Side-chain preferences of a minibinder against a TetR-type protein

A tyrosine, accompanied by a phenylalanine from another helix, was the most distinctive residue of the site studied here. The target was an HTH TetR-type domain-containing protein from Actinomycetes, and the binder a 70-residue, three-helix miniprotein. All structures and effects on binding were computed rather than measured, and may be mistaken.

Target sequence: MTSRNAAATRQRILEHAQRQFAQHGYAAVTVKGVADAAGVSPNLITRYFGGKDGLFLAATQVEIPVADSFDGDRSALGSRLAASIVQRWFGAPGEDPLLALQRAAGERPEAAEALATFLDTNSLEPLHRYLRDSGLDDADARSRAAAIDAFVLGVSTRRRILRSELGDPADLQAWLSATIQRLADG

Starting binder: MSSKEAMVEVLALIIAENYGEDVAEDFLELREGFPDADKSTIVQFALQMMQMGAQRQRAEKEKKKKKKKS

Modelled complex:
Amino acid sequence: MTSRNAAATRQRILEHAQRQFAQHGYAAVTVKGVADAAGVSPNLITRYFGGKDGLFLAATQVEIPVADSFDGDRSALGSRLAASIVQRWFGAPGEDPLLALQRAAGERPEAAEALATFLDTNSLEPLHRYLRDSGLDDADARSRAAAIDAFVLGVSTRRRILRSELGDPADLQAWLSATIQRLADG
Amino acid sequence: MSSKEAMVEVLALIIAENYGEDVAEDFLELREGFPDADKSTIVQFALQMMQMGAQRQRAEKEKKKKKKKS
């Protein structure tokens, strides 16, 4: 077995797991059922993922739309973030898990803490690190990251919670891009 | 009740409200497998369960749509 073959096999297992969890829910899926579908032994799944729980966590990772935006030149950060934001808000119908937390945050302190924990870990801290690595000193990178974070959350609140009209998706994307870029540039 | 336990309880309620009691029970079962998980990990568990719940809701809507068309 080569590592290239192992990576392909791992991905095949994940694809079958993703389908089964989406179709049947967490409780009904078994390591054996996924193994049978993927044409592998259950022992291989236990070795790659540590069992059902590890398989589930690998198969259902939440998209972090801003993380992909932290690859590339800072001069295009605004356009990458804006495209990712608009895609999330308008491209996929249905219930966004982060929006569920955002709705609950005003009434439930534990939901507010959960949302803040997620945004700090997966958006704010990586953005701060990205800006610092792009050449800004730590205090300046932190200040700009905080400004971008607050701006995006505020626009999300206006558009998705308060349901204010902020223009059509293309106009909103251009405005987000320009504004985020100005915050990133100082 | 610890602040972790309070967060788990509120997240389970949010999951039940938005995705159903069975998804909330699944979240609690997953949580039991990781008793030492920190708050950040607990939040990740909840979001991944909500993602699965949303995918199930979409799949059920598509199934009903195909059934009506035939």

The binder's third helix ran from target A114 past L101 and P97 to the aromatic pair, Y26 and F56. Its first helix lay by target A104 and R108, and its second by target Y26. Each variant was built on the running best and compared with it. Below, residues belong to the binder unless assigned to the target.

M7N/Y19H/M49Y replaced M7, which lay against target E113 and A114, Y19, which grazed target E95 to P97 and A100, and M49, which met target Y26 and F56. The predicted effect was strongly negative. No reliable complex emerged, so the cause was unclear, although both methionines had offered flexible nonpolar surface that their replacements may not have matched.

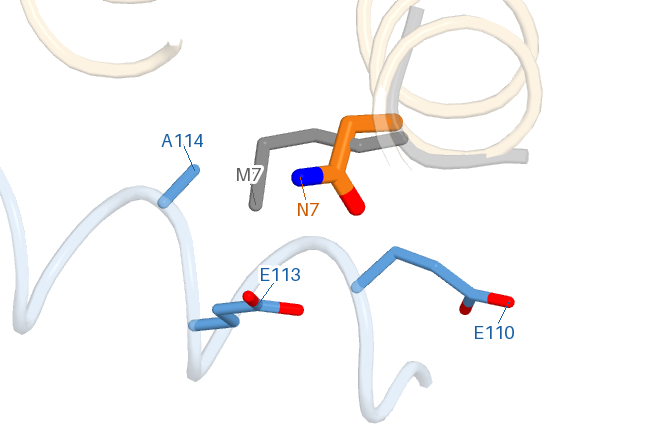
M7N beside target E110, E113 and A114, with the old side chain gray, the new one orange and target residues blue. These views use one predicted model apiece and draw its polar contacts as dashes; only those that persist from model to model count as bonds in the text.

In F34H/Q55D/R56L, the loop residue F34 had touched target D53 and L57, Q55 had brushed target A22, and R56 had rested on target A22 and G25. The variant came out ahead in the prediction and became the running best. H34 stayed by target D53, D55 settled against A22, and L56 covered target Q23 to G25, while Y19 gained a hydrogen bond to the target E95 backbone. Histidine plausibly suited an acidic neighbor better than phenylalanine, but no mutation could be credited alone.

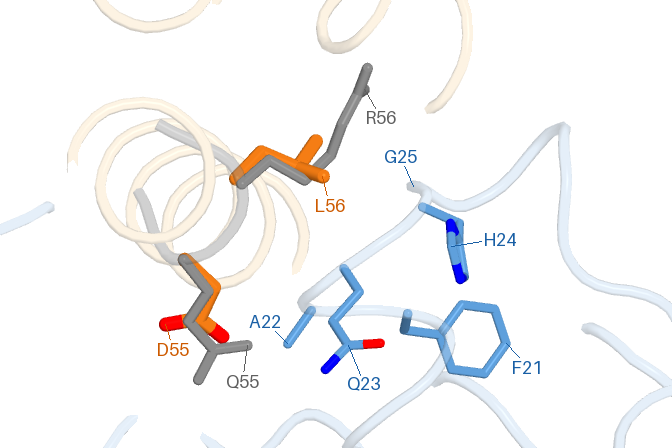
R56L and Q55D with target F21 to G25.

L13Y/I14L/F45H altered a faint contact with target R108 and firmer ones with A104 and L57, respectively. Predicted affinity was essentially unchanged, and the running best was kept. Y13 leaned on the arginine, while L14 and H45 retained their partners, suggesting some latitude in side-chain shape at these positions.

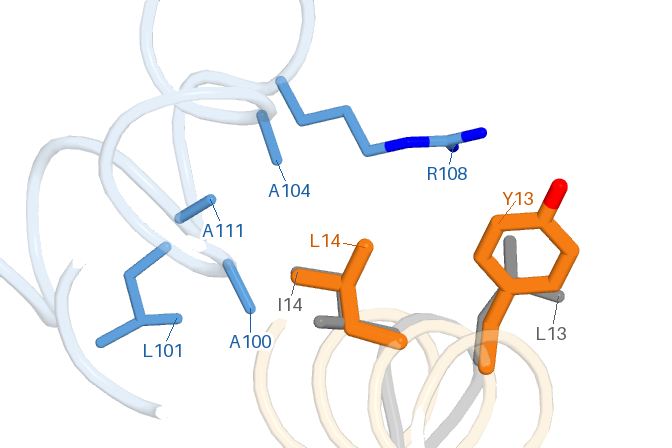
I14L and L13Y near target A100, A104 and R108.

Y19F/F45A/A59N changed the tyrosine bonded to the target E95 backbone, the ring on target L57 and an alanine just reaching target A22. These mutations were predicted to be tolerated, without gain, and were not retained. F19 lost the hydrogen bond but touched target P97, A45 nearly let go of L57, and N59 bonded to the A22 backbone. Either the lost interactions mattered little or the new ones offset them.

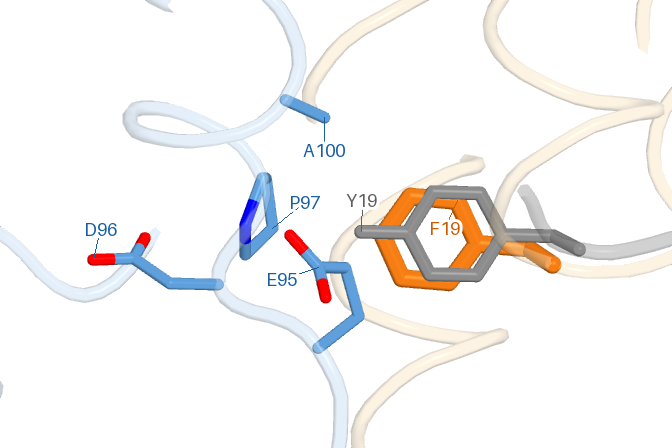
Y19F with target E95, D96, P97 and A100.

S40K/V43T/Q48S lay entirely in the third helix. S40 had skimmed target T117 and T121, V43 had sat on target A114, and Q48 had contacted target F56, L57 and T60, hydrogen-bonding to the latter two. The variant was predicted to bind more tightly and took over as the running best. K40 lay along target T117, T43 kept A114, and S48 touched F56 and bonded to T60. In addition, H34 bonded to target D53 and L47 reached target V62. The short serine may have eased the seating of the helix, though its share was not isolated.

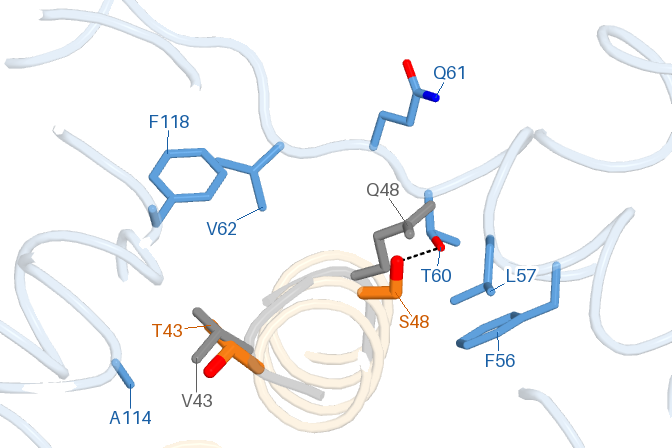
Q48S and V43T near target F56, L57, T60, V62 and A114.

V10A/Q51N/L56R acted on V10, beside target R108 and E110, Q51, on target T60, and L56, over target Q23 and G25. It came out level in the prediction and was set aside. A10 kept only E110, whereas N51 bonded to the target backbone at T60 and Q61, and R56 to that of A22. Such bonds replace bonds to water, which may explain the absence of a net gain.

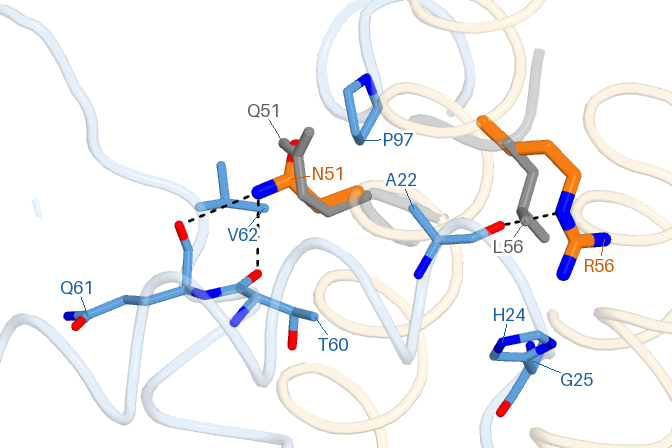
L56R and Q51N near target A22, G25, T60 and Q61.

L11Q/E17D/M49Q exchanged a leucine marginally touching target L101 and A114, a glutamate paired with target R108, and the methionine on target Y26 and F56. Predicted affinity was far lower, and the binder could not be placed with confidence. A polar amide may have been a poor partner for the aromatic pair, but glutamine at 11 could also have disturbed the binder's own packing.

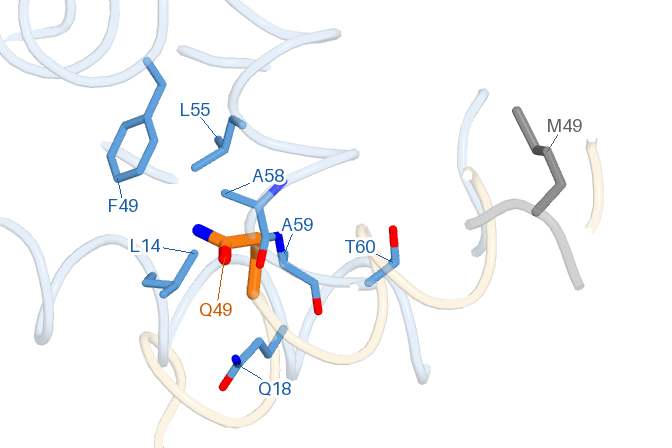
M49Q, overlaid on the earlier design's pose, with target F49, L55, A58 and T60.

In L13A/S48N/K67G, L13 had grazed target R108, S48 had met target F56 and T60, and K67 had no stable partner. The predicted effect was neutral, leaving the running best in place. A13 and G67 remained peripheral. N48 kept the bond to target T60 and added one to the L57 backbone, so a compact polar residue other than serine apparently fitted here.

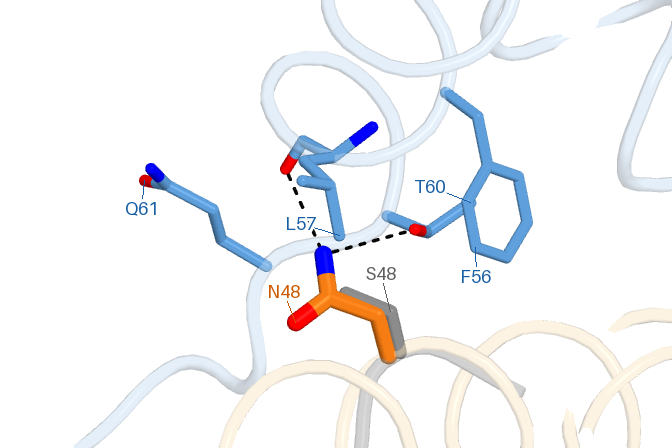
S48N with target F56, L57, T60 and Q61.

D26V/M49L/Q51I placed branched hydrophobic residues where D26 had touched target Y26, M49 both target aromatics, and Q51 target T60. It fell far behind in the prediction. I51 spread over target T60 to V62 and P97, and V26 kept the tyrosine, but L49 touched only F56, and Q57 and R58 lost their hold on target E95 and P93. Every variant that replaced M49 had now fared badly, suggesting that its reach across both rings mattered, although it was never mutated alone.

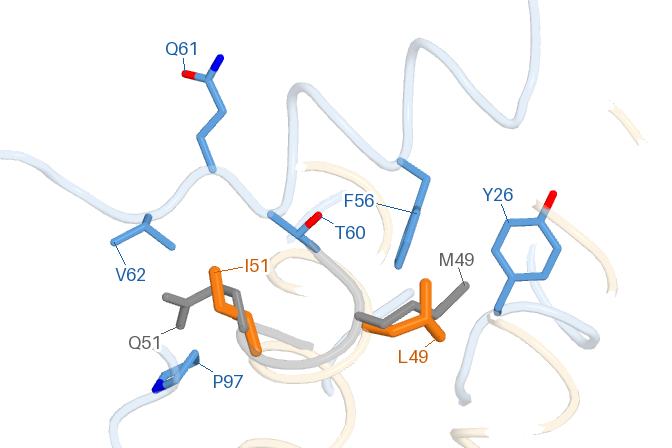
Q51I and M49L with target Y26, F56, T60, V62 and P97.

M7R/Q51W/R58L replaced residues lying, in turn, against target E110, E113 and A114, target T60, and target P93. It was predicted to bind more weakly. R7 formed a salt bridge with E113, L58 stayed on P93, and W51 met target V62 and P97. L47, however, lost target V62, P97 and L101, so the bulky indole may have pushed it off its nonpolar patch.

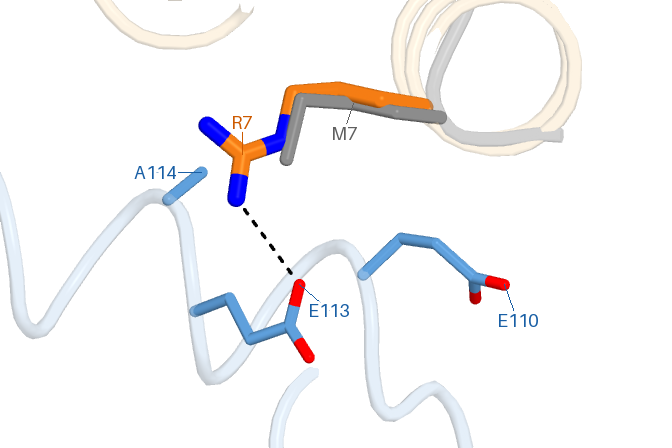
M7R with target E110, E113 and A114.

Y19W/L47F/L56F enlarged Y19, at target E95, L47, among target V62, P97, L101 and F118, and L56, at target Q23 and G25. The combination was predicted to be damaging. W19 added target P97 and A100, F47 added L98, and F56 of the binder moved to target A22, which D55 no longer touched. Crowding was possible, but the contacts did not clearly explain the decline.

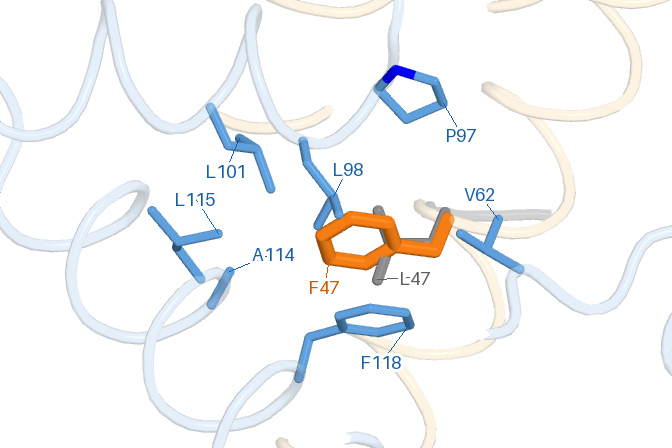
L47F among target V62, P97, L98, L101 and F118.

L11V/L13W/T43N concerned two leucines in slight contact with the target, L11 at L101 and A114 and L13 at R108, together with T43 on target A114. Predicted affinity was lower. V11 lost contact, W13 lay on the arginine, and N43 bonded to the A114 backbone. Meanwhile, M7 left target E113 and A114, and K40 left T117, suggesting that this end of the interface had been displaced.

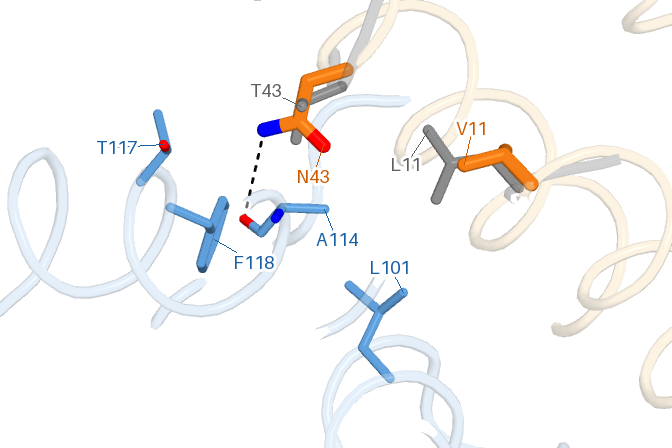
T43N and L11V near target L101, A114, T117 and F118.

I14V/E17Q/L56T changed I14 on target A104, E17 in its salt bridge with target R108, and L56 on target Q23 and G25. The prediction showed no real difference, and the mutations were not carried forward. V14 shifted to target A100, T56 bonded to the target A22 backbone, and Q17 had no lasting partner. The salt bridge therefore seemed dispensable in this combination.

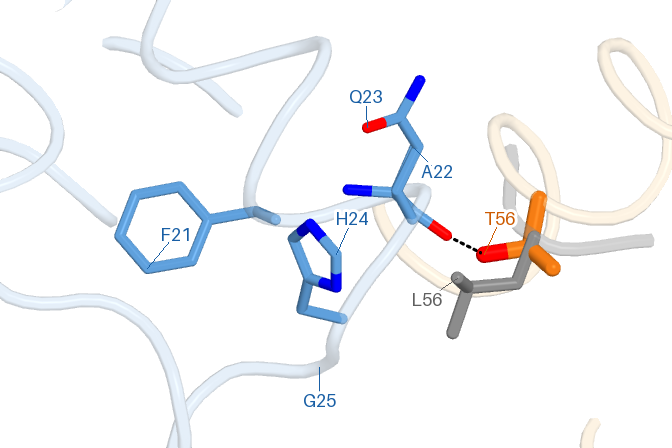
L56T with target F21 to G25.

In L11I/H34K/S48E, L11 had brushed target L101 and A114, H34 had bonded to target D53, and S48 had bonded to target T60 beside F56. The predicted effect was severely negative, with no dependable binding arrangement. Since glutamine, serine and asparagine had all been accommodated at 48, burying a charge there was one plausible cause, though the other mutations could not be excluded.

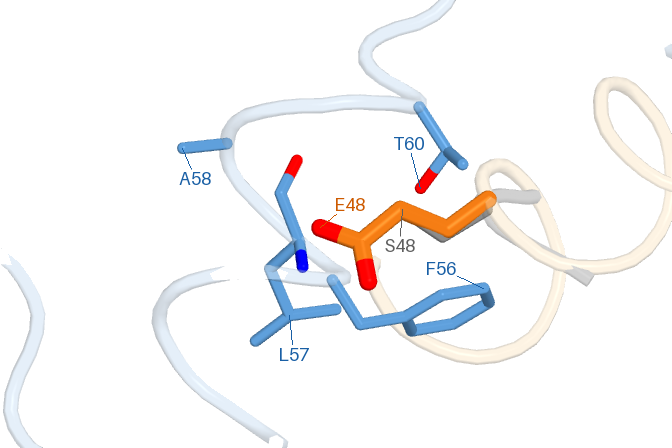
S48E, overlaid on the earlier design's pose, with target F56, L57, A58 and T60.

A6P/M52V/L56M involved A6, at the edge of target E110, M52, across target G25, Y26 and F56, and L56, on target Q23 and G25. This variant came out behind in the prediction. P6 touched E110, M56 met target A22 and G25, and V52 gained target F21 and T60 but lost Y26. Reduced coverage of the tyrosine may have contributed, as may the poor helix-forming tendencies of proline and valine.

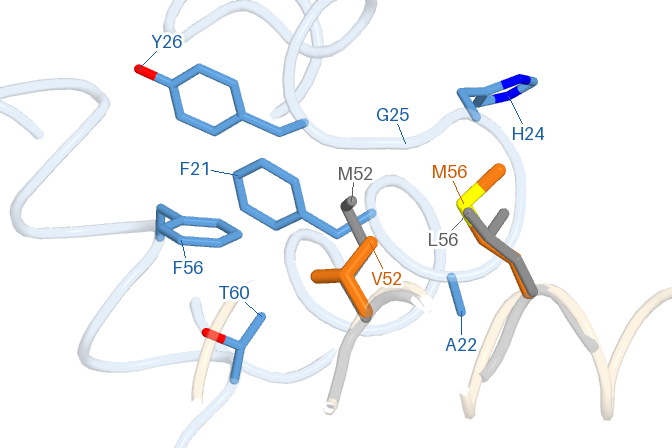
M52V and L56M near target F21, G25, Y26 and F56.

L13I/K40L/A59Q replaced K40, which lay on target T117, and two residues only lightly touching target R108 and A22. It was predicted to bind much more weakly, and no credible complex was obtained. The modest contacts of the original residues did not account for so large a loss.

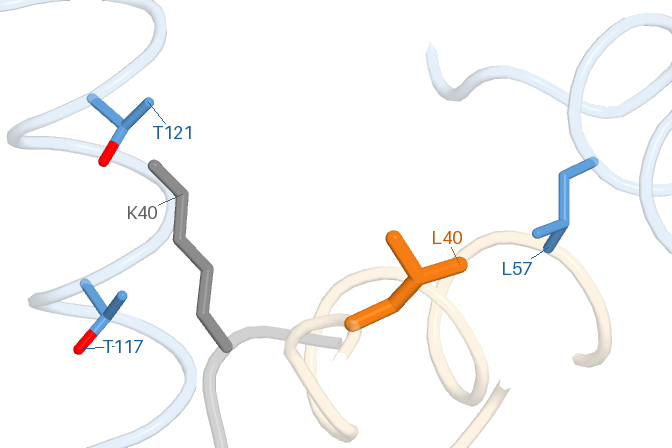
K40L, overlaid on the earlier design's pose, with target L57, T117 and T121.

The best design overall combined F34H/Q55D/R56L with S40K/V43T/Q48S. Its predicted affinity was higher than that of the starting binder, and its interface was modelled with confidence.

Final binder: MSSKEAMVEVLALIIAENYGEDVAEDFLELREGHPDADKKTITQFALSMMQMGADLQRAEKEKKKKKKKS

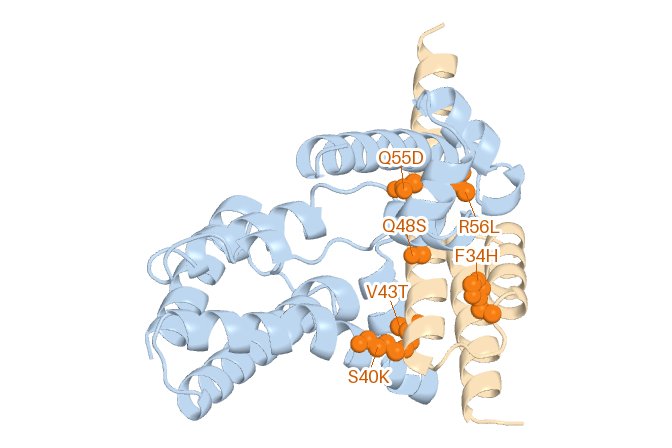
The final complex, with the target pale blue, the binder pale orange and side chains differing from the start as orange spheres.

Because mutations were always grouped, the preferences of individual positions remained inferences. The predictions favored an interface carried by the third helix, with flexible methionines at 49 and 52 across target Y26 and F56, and L47 and M50 on the nonpolar patch around target P97 and L101. They also favored a small, neutral hydrogen-bonding residue at 48 for target T60, histidine at 34 for target D53, M7 and T43 at target A114, and lysine at 40 by target T117. Positions 14, 45 and 56 allowed more variety, and extra hydrogen bonds or salt bridges did not guarantee a predicted gain. The changes to avoid were those seen in variants predicted to be weaker: replacing M49 or L11, shortening M52, adding bulk at 47 or a large hydrophobic group at 51, and placing a charge at 48.